# Exploring a nanobody's interface with a phage lysozyme

Target, a lysozyme from unclassified Caudoviricetes (possibly a single domain): MKSGMNSEGLEVSGLDYFKQRVSDAFRIEKGSIPTARAYGSRLGELVDRNVDEDFQMSVYERILEAFEEPENDLLDGKLKTVSISTEGNKTLISVRCVFNGQDVELKGLTYE

Starting nanobody, numbered sequentially along the chain: QVQLQESGGGLVQAGGSLRLSCAASEHSDSIIATGWFRQAPGKEREFVAAIYSNGMLLYYADSVKGRFTISRDNAKRTQYLQMSSLKPEDTAVYYCAALIVRGSVRDPDSYDYWGQGTQVTVSS

This is the structural model for those sequences.
């Protein structure tokens, strides 16, 4: 079972570690770590963009890219869906995937 | 020509659930997305949800987010709208539609093929 350390220095493994790996890969901009230039995502490029149909596909493409990048260490999970909705001026993004045979939902991407 | 047929509508009490189905008469590789719209008496047709042809990108109207789930079974050429926590405000005729030419999935004028509609009535 893969394991790692969270931001508080505590060991995390299994599903919780997988969720952390996804969150970290989405948060860190691809190319920003000199010794791991492929690590991360291009989701940061979407900050402050208008929500339209080009935006939805752009979000999906960047999430798929992050899941397919071997340096992100997400290949033990499988992306299933990206769901987008709006709430007032916010864009809400949810990602569903399969990890260890379980359907897992990852929420927390909000854009304005 | 793609023909779309909705089914699964009916009468349900508030808080209840229904599952709508939309079956296509034939496969079309040109479909970009399929969507659900609804129209209540005296109102314009409004967007509910859409699923892109890859089956992985989903888009929901704010009013149904968290309560409705759109999904797709490619082998059956069928898409589904699972509706839960239904409210009287959800009462409408529900239509499925297919988008062939690139356009806004939220705009009913972008859709090229439409089903006949299925009535959903939510009693209080």
């Amino acid at each position: 079972m893969k394991s790692g350390m969270n931001s508080e220095g505590l060991e995390v493994s299994g599903l919780d570690y997988f969720k952390q790996r996804v969150s970290d890969a989405f948060r860190i901009e691809k190319g920003s770590i000199p010794t791991a230039r492929a690590y991360g995502s291009r989701l940061g490029e979407l900050v402050d963009r208008n929500v339209d149909e080009d935006f939805q596909m752009s979000v999906y493409e960047r999430i798929l890219e992050a899941f397919e990048e071997p340096e992100n260490d997400l290949l033990d999970g499988k992306l299933k869906t990206v769901s987008i909705s709006t709430e007032g001026n916010k864009t809400l993004i949810s990602v569903r995937c399969v990890f260890n045979g379980q359907d897992v939902e990852l929420k927390g991407l909000t854009y304005e | 020509q793609v023909q779309l047929q909705e089914s699964g509508g009916g009468l349900v009490q508030a808080g209840g659930s229904l599952r709508l189905s939309c079956a296509a008469s034939e496969h079309s590789d040109s479909i970009i997305a399929t969507g659900w719209f609804r129209q209540a008496p005296g109102k314009e047709r409004e967007f509910v949800a859409a699923i892109y042809s890859n089956g992985m990108l989903l888009y929901y109207a704010d009013s149904v987010k968290g309560r409705f789930t759109i999904s797709r079974d490619n082998a059956k050429r069928t898409q589904y709208l699972q509706m839960s926590s239904l409210k009287p405000e959800d009462t409408a005729v529900y239509y499925c539609a297919a988008l062939i030419v690139r356009g806004s999935v939220r705009d009913p004028d972008s859709y090229d093929y439409w089903g006949q509609g299925t009535q959903v009535t939510v009693s209080s």

Every structure and binding outcome here is a computed prediction, with no experiment behind it.

## Round 1: M56->F, L57->R, Y59->L

In the binder's CDR2, M56 rests on target Y60, L79 and K80, L57 on target Q56, M57, Y60, V82 and I84, and Y59 on target Q56, I84 and S85. What is the binding consequence of substituting all three?

Result: Greatly reduced predicted binding, so the starting design remains the template. The variant cannot be placed reliably. Arginine's charge may suit this largely nonpolar patch poorly, but no single substitution can be blamed.

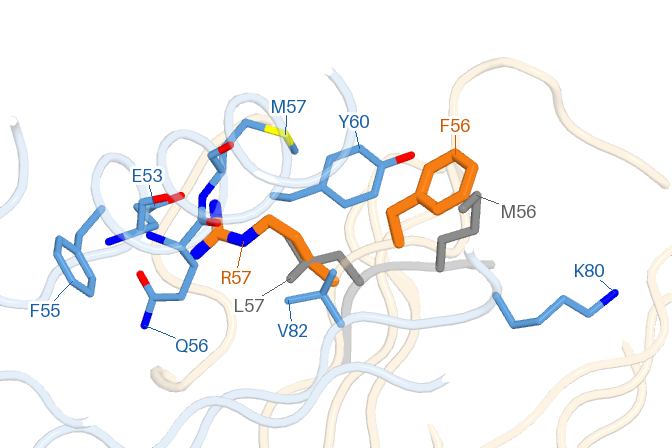
M56->F and L57->R overlaid on the template's pose near target M57, Y60 and V82, with old side chains gray, new ones orange and target residues blue. Here and below, any dashes link polar atoms that lie close in one sampled model; only those that persist from model to model count as bonds in the text.

## Round 2: L58->I

Binder L58 lies against target T81 and S83, while its backbone hydrogen-bonds to target V82 and I84. Does isoleucine tend to improve or spoil binding?

Result: It is predicted to spoil it badly, leaving no dependable pose. Branching closer to the backbone may fit the target strand less well.

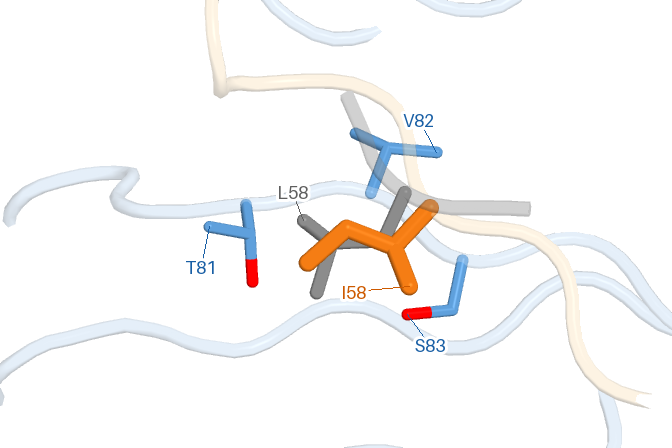
L58->I beside target T81, V82 and S83.

## Round 3: S104->T

In the binder's CDR3, S104 only grazes target E53. Were it threonine, how would the binder fare?

Result: Likely on par with the template, which is kept. T104 also just brushes E53, so the added methyl group probably has little to do.

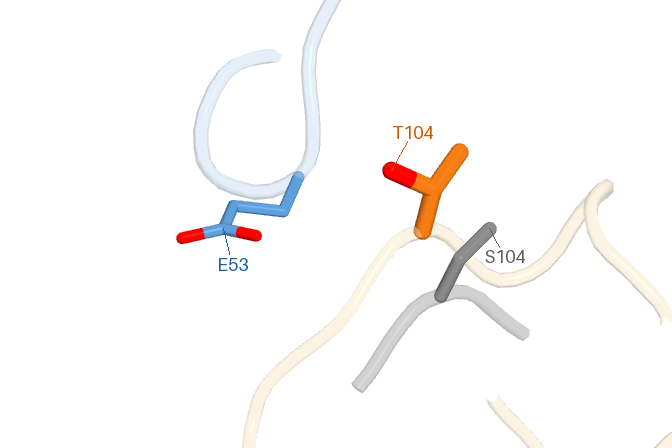
S104->T beside target E53.

## Round 4: Y52->F

Binder Y52, in CDR2, leans on M57 in a target helix. What follows from removing its hydroxyl?

Result: Sharply reduced predicted binding, with no trustworthy pose. The ring survives, so the M57 contact alone does not explain the loss.

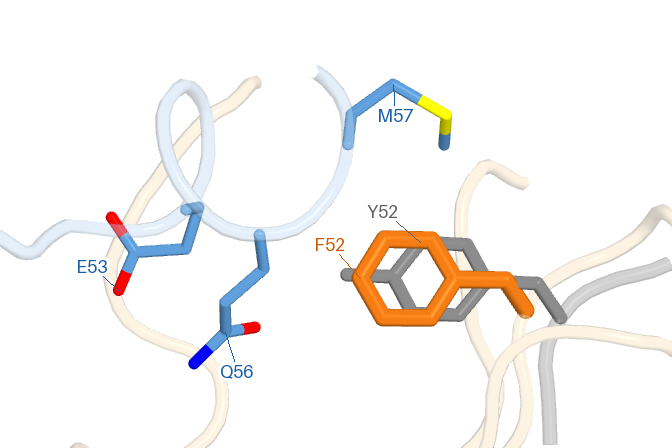
Y52->F near target E53, Q56 and M57.

## Round 5: L58->S

Return to binder L58, lying across target T81 and S83. Does a small, polar serine help or hurt?

Result: It is expected to hurt greatly, and the binder's placement becomes uncertain. Serine can still make backbone hydrogen bonds, suggesting that leucine's side-chain fit matters too.

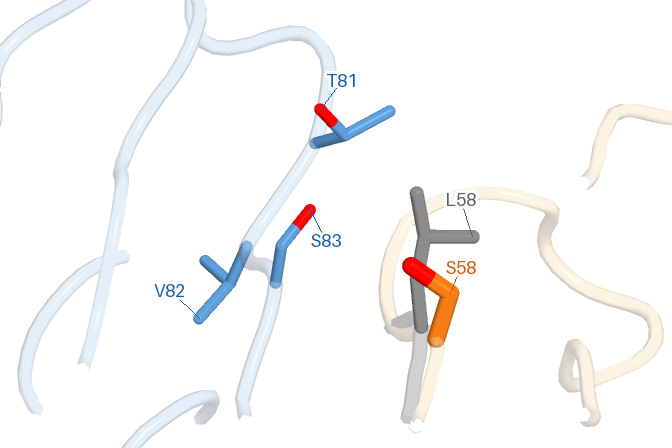
L58->S overlaid on the template's pose beside target T81, V82 and S83.

## Round 6: Y52->N, G55->L, S104->G

Binder Y52 contacts target M57, while G55 and S104 skim target T81 and E53 respectively. How would this triple variant fare?

Result: Likely far worse than the template, with no settled pose. Losing the ring at 52 or crowding position 55 could be responsible.

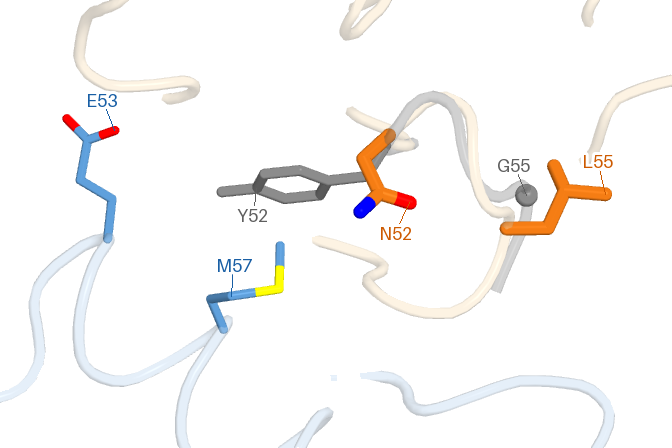
Y52->N and G55->L overlaid on the template's pose near target E53 and M57.

## Round 7: M56->Q

Binder M56 nestles against target Y60, L79 and K80 and pairs its backbone with target V82. What does glutamine do to binding?

Result: Much weaker predicted binding, and no reliable complex. Glutamine is similar in length, so its polar amide is probably a poor stand-in for methionine's hydrophobic tip.

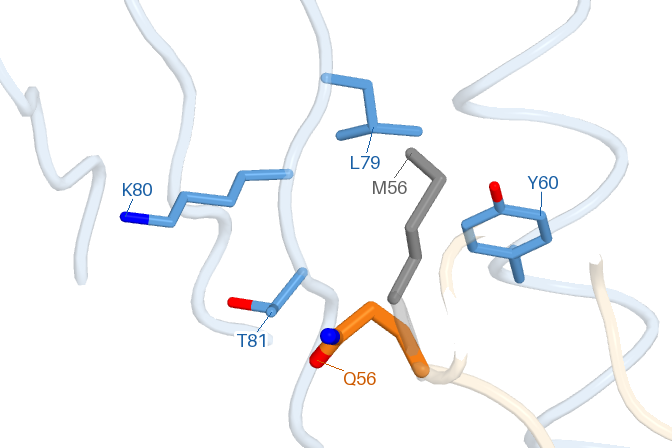
M56->Q among target Y60, L79, K80 and T81.

## Round 8: G55->S, Y59->F, R102->L

Binder G55 skims target T81, Y59 meets target Q56, I84 and S85, and R102 forms a salt bridge with target D54. Do these substitutions improve or spoil binding?

Result: They are predicted to spoil it severely, and the pose is unresolved. Leucine cannot keep the salt bridge, though either other change may also contribute.

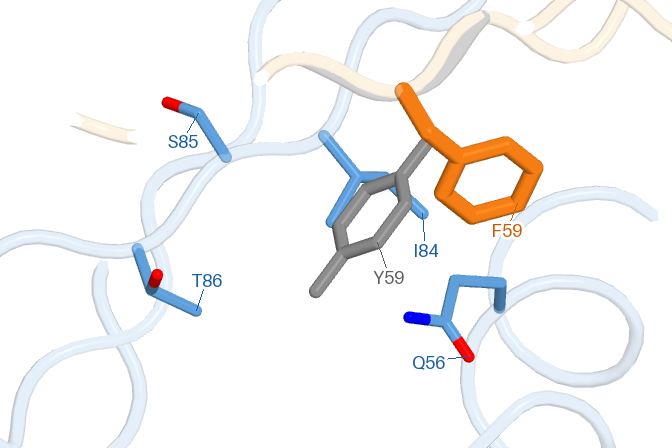
Y59->F overlaid on the template's pose near target Q56, I84 and S85.

## Round 9: M56->L, L58->V, R106->I

Binder M56 and L58 line the target strand from L79 to I84, and R106 grazes target V51. How would a binder with these three aliphatic replacements fare?

Result: Likely far below the template, with no credible placement. Positions 56 and 58 stay hydrophobic, hinting that shape also matters, but the effects cannot be separated.

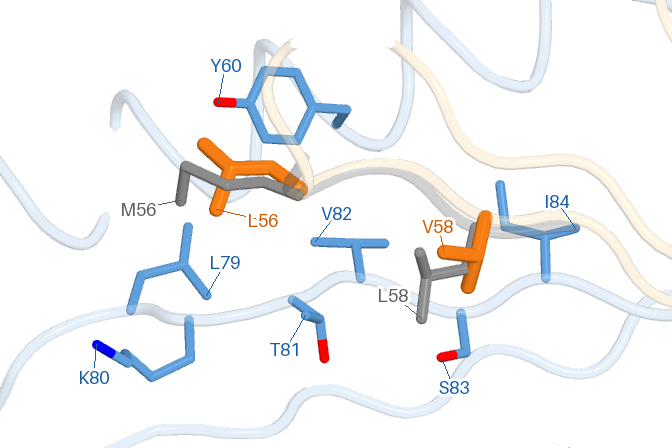
M56->L and L58->V overlaid on the template's pose by target Y60 and L79 through I84.

## Round 10: N54->G

Binder N54 makes only glancing contact with target Y60. What is the consequence of removing its side chain?

Result: Greatly reduced predicted binding, without a dependable pose. So faint a contact does not explain this; glycine may make CDR2 too flexible.

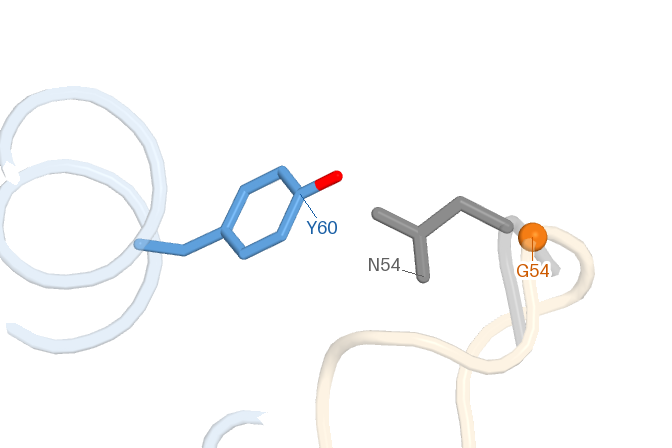
N54->G overlaid on the template's pose beside target Y60.

## Round 11: L57->Y

Binder L57 sits between the target's helix (Q56, M57, Y60) and strand (V82, I84). Does tyrosine in this spot tend to improve or spoil binding?

Result: It is expected to spoil it drastically, leaving no convincing pose. A large ring with a polar tip probably does not fit the space leucine fills.

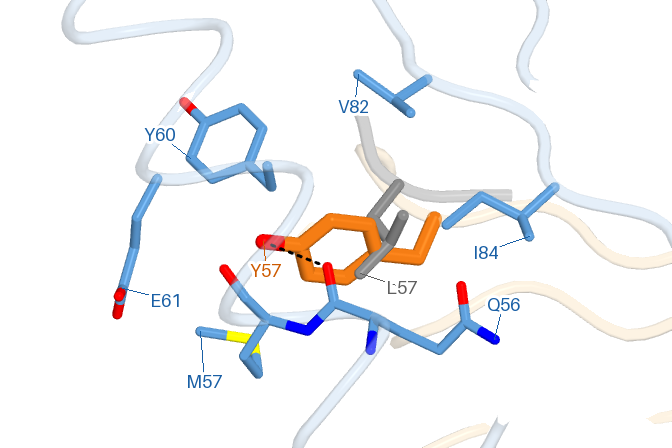
L57->Y among target Q56, M57, Y60, V82 and I84.

## Round 12: N54->Y, G55->A, M56->Y

Binder N54 and G55 lightly touch target Y60 and T81 respectively, while M56 rests on target Y60, L79 and K80. Were all three enlarged, how would the binder fare?

Result: Likely much worse than the template, and its position is uncertain. The combined bulk may keep CDR2 from reaching the target strand.

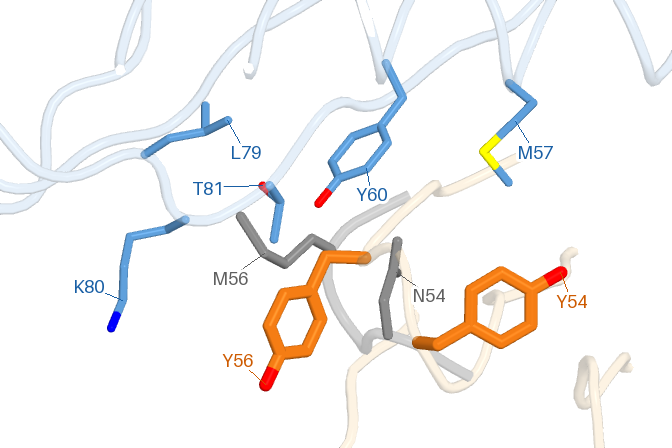
N54->Y and M56->Y overlaid on the template's pose near target M57, Y60 and L79.

## Round 13: L57->H, L58->Y, Y59->L

Binder L57, L58 and Y59 together cover target T81 through S85 and part of the helix. What does replacing this stretch do?

Result: Heavily reduced predicted binding, with no reliable contacts to inspect. Two leucines that were sensitive individually are gone, which plausibly disrupts the packing.

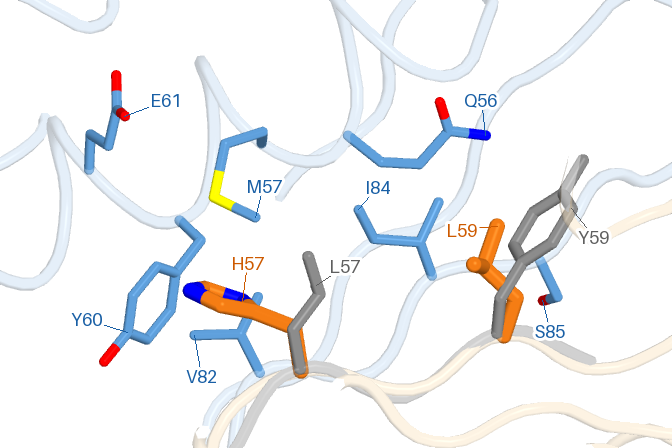
L57->H and Y59->L overlaid on the template's pose near target Q56, M57, Y60 and I84.

## Round 14: S104->Q

Binder S104 sits just within reach of target E53. Does the longer glutamine tend to improve or spoil binding?

Result: It is predicted to spoil it, plainly though not drastically, and the pose becomes doubtful. Since threonine is tolerated, this spot may prefer a short side chain.

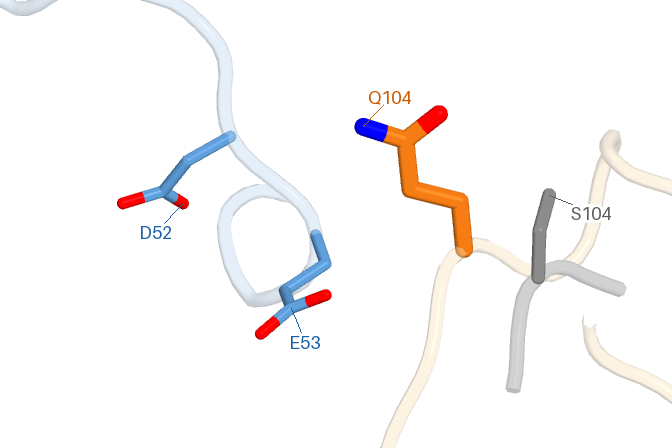
S104->Q beside target D52 and E53.

## Round 15: Y52->R, L57->P, Y59->L

Binder Y52 meets target M57, L57 spans the target's helix and strand, and Y59 touches target Q56, I84 and S85. How would this variant compare with the template?

Result: Likely far worse, with no well-defined complex. Proline could distort the backbone pairing on either side of it, although two aromatic rings are lost as well.

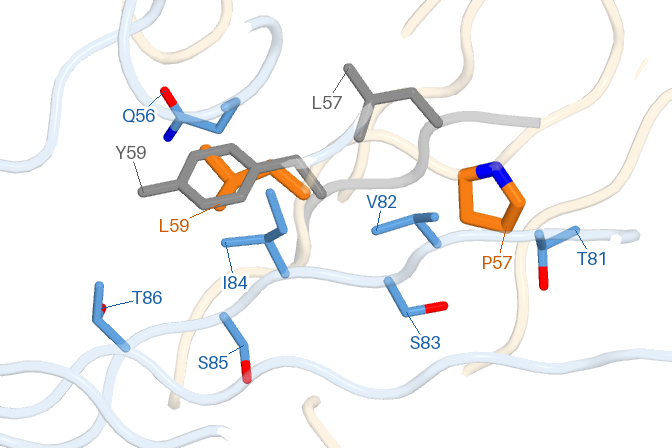
L57->P and Y59->L overlaid on the template's pose by target Q56 and T81 through T86.

## Round 16: R106->Q

Binder R106, in CDR3, scarcely reaches target V51. What is the binding consequence of glutamine here?

Result: Enhanced predicted binding, and this variant becomes the template. Q106 only brushes target Q56, so new contacts hardly explain the gain. Shedding arginine's bulk or charge may help CDR3 settle.

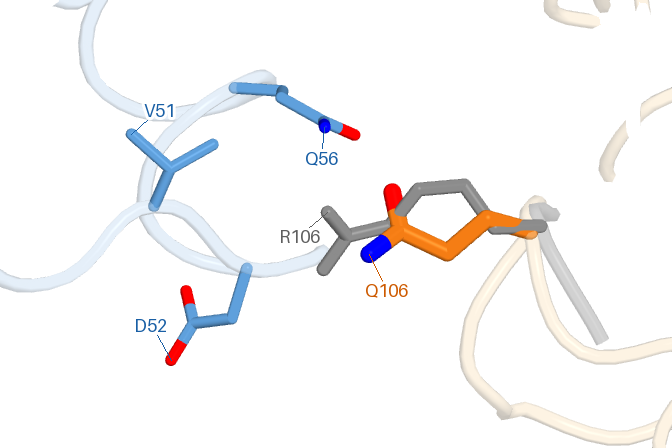
R106->Q near target V51, D52 and Q56.

## Round 17: Y52->W, N54->D, Q106->Y

Binder Y52 leans on target M57, while N54 and Q106 graze target Y60 and Q56 respectively. Do these substitutions improve or spoil binding?

Result: They are predicted to improve it greatly, and all three enter the template. Binder W52 keeps the contact with target M57, and D54 presses against and hydrogen-bonds to target Y60. Binder Y106 lies on target E53 and Q56, hydrogen-bonding to the latter. Binder S104 and the V105 backbone also gain hydrogen bonds to target E53.

Meanwhile, binder M56 loses its packing with target Y60, as do L57 and Y59 with target Q56. A firmer modelled grip on the helix probably outweighs those losses, though no one substitution can take the credit.

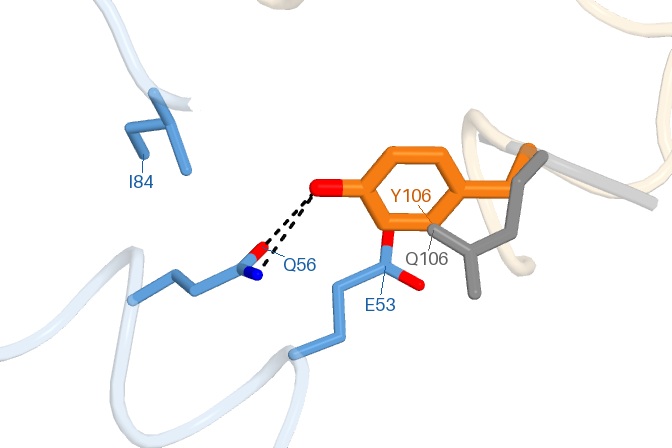
Q106->Y near target E53, Q56 and I84.

## Round 18: Y59->N, S104->K, V105->Y

Binder Y59 now rests on target I84, while S104 and the V105 backbone hydrogen-bond to target E53. Were all three replaced, how would the binder fare?

Result: Likely far worse than the template, which is kept. Binder N59 hydrogen-bonds to target Q56 and the I84 backbone, and Y105 lies against target Q56, but K104 finds no steady partner. Both hydrogen bonds to target E53 disappear, along with its packing against binder Y106. Binder D62 and K65 also lose their packing with target T86 and S85.

Binder M56 regains target Y60, and R102 regains its salt bridge with target D54. These gains apparently cannot offset releasing E53 and loosening the strand contacts.

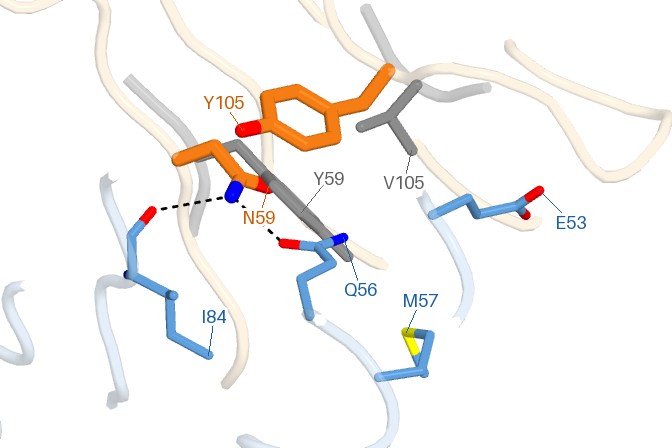
Y59->N and V105->Y near target E53, Q56, M57 and I84.

## What this target wants from a binder

The best predicted design comes from round 17 and is computed to be far better than the start. It carries Y52->W, N54->D and R106->Y, the last reached by way of glutamine.

Final sequence: QVQLQESGGGLVQAGGSLRLSCAASEHSDSIIATGWFRQAPGKEREFVAAIWSDGMLLYYADSVKGRFTISRDNAKRTQYLQMSSLKPEDTAVYYCAALIVRGSVYDPDSYDYWGQGTQVTVSS

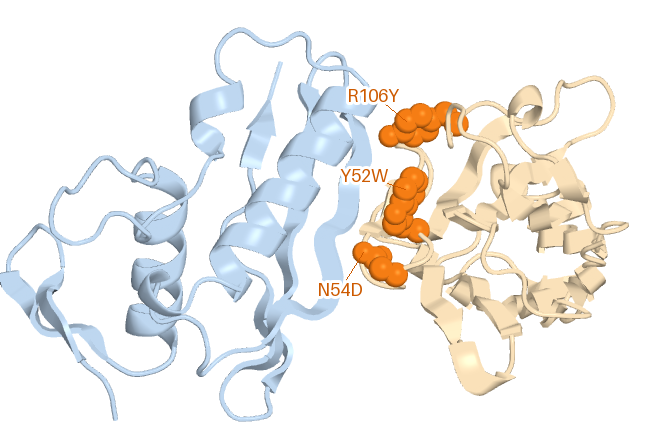
The final complex, with the target pale blue, the binder pale orange and the side chains of binder W52, D54 and Y106 as orange spheres.

The predictions favor a binder that pairs with the target's strand and also holds its helix. Along the strand, the backbones of binder M56, L58 and Y60 hydrogen-bond to target V82 and I84, while framework D62 and K65 reach target T86 and S85. The favored side chains are a flexible, nonpolar methionine at 56 and leucines at 57 and 58. Binder Y59 is worth keeping against target I84, though it is never varied alone.

At the helix, the predictions favor a combination: tryptophan at binder position 52 against target M57, aspartate at 54 bonding to target Y60, and tyrosine at 106 across target E53 and Q56. A small hydroxyl-bearing residue at binder position 104 and the backbone at 105 complete the hold on E53.

They disfavor polar replacements at binder positions 56 and 58, a bulky ring at 57, glycine at 54 and long side chains at 104. Even L58->I and Y52->F carry large predicted costs, so chemical similarity is no guarantee of a safe substitution here.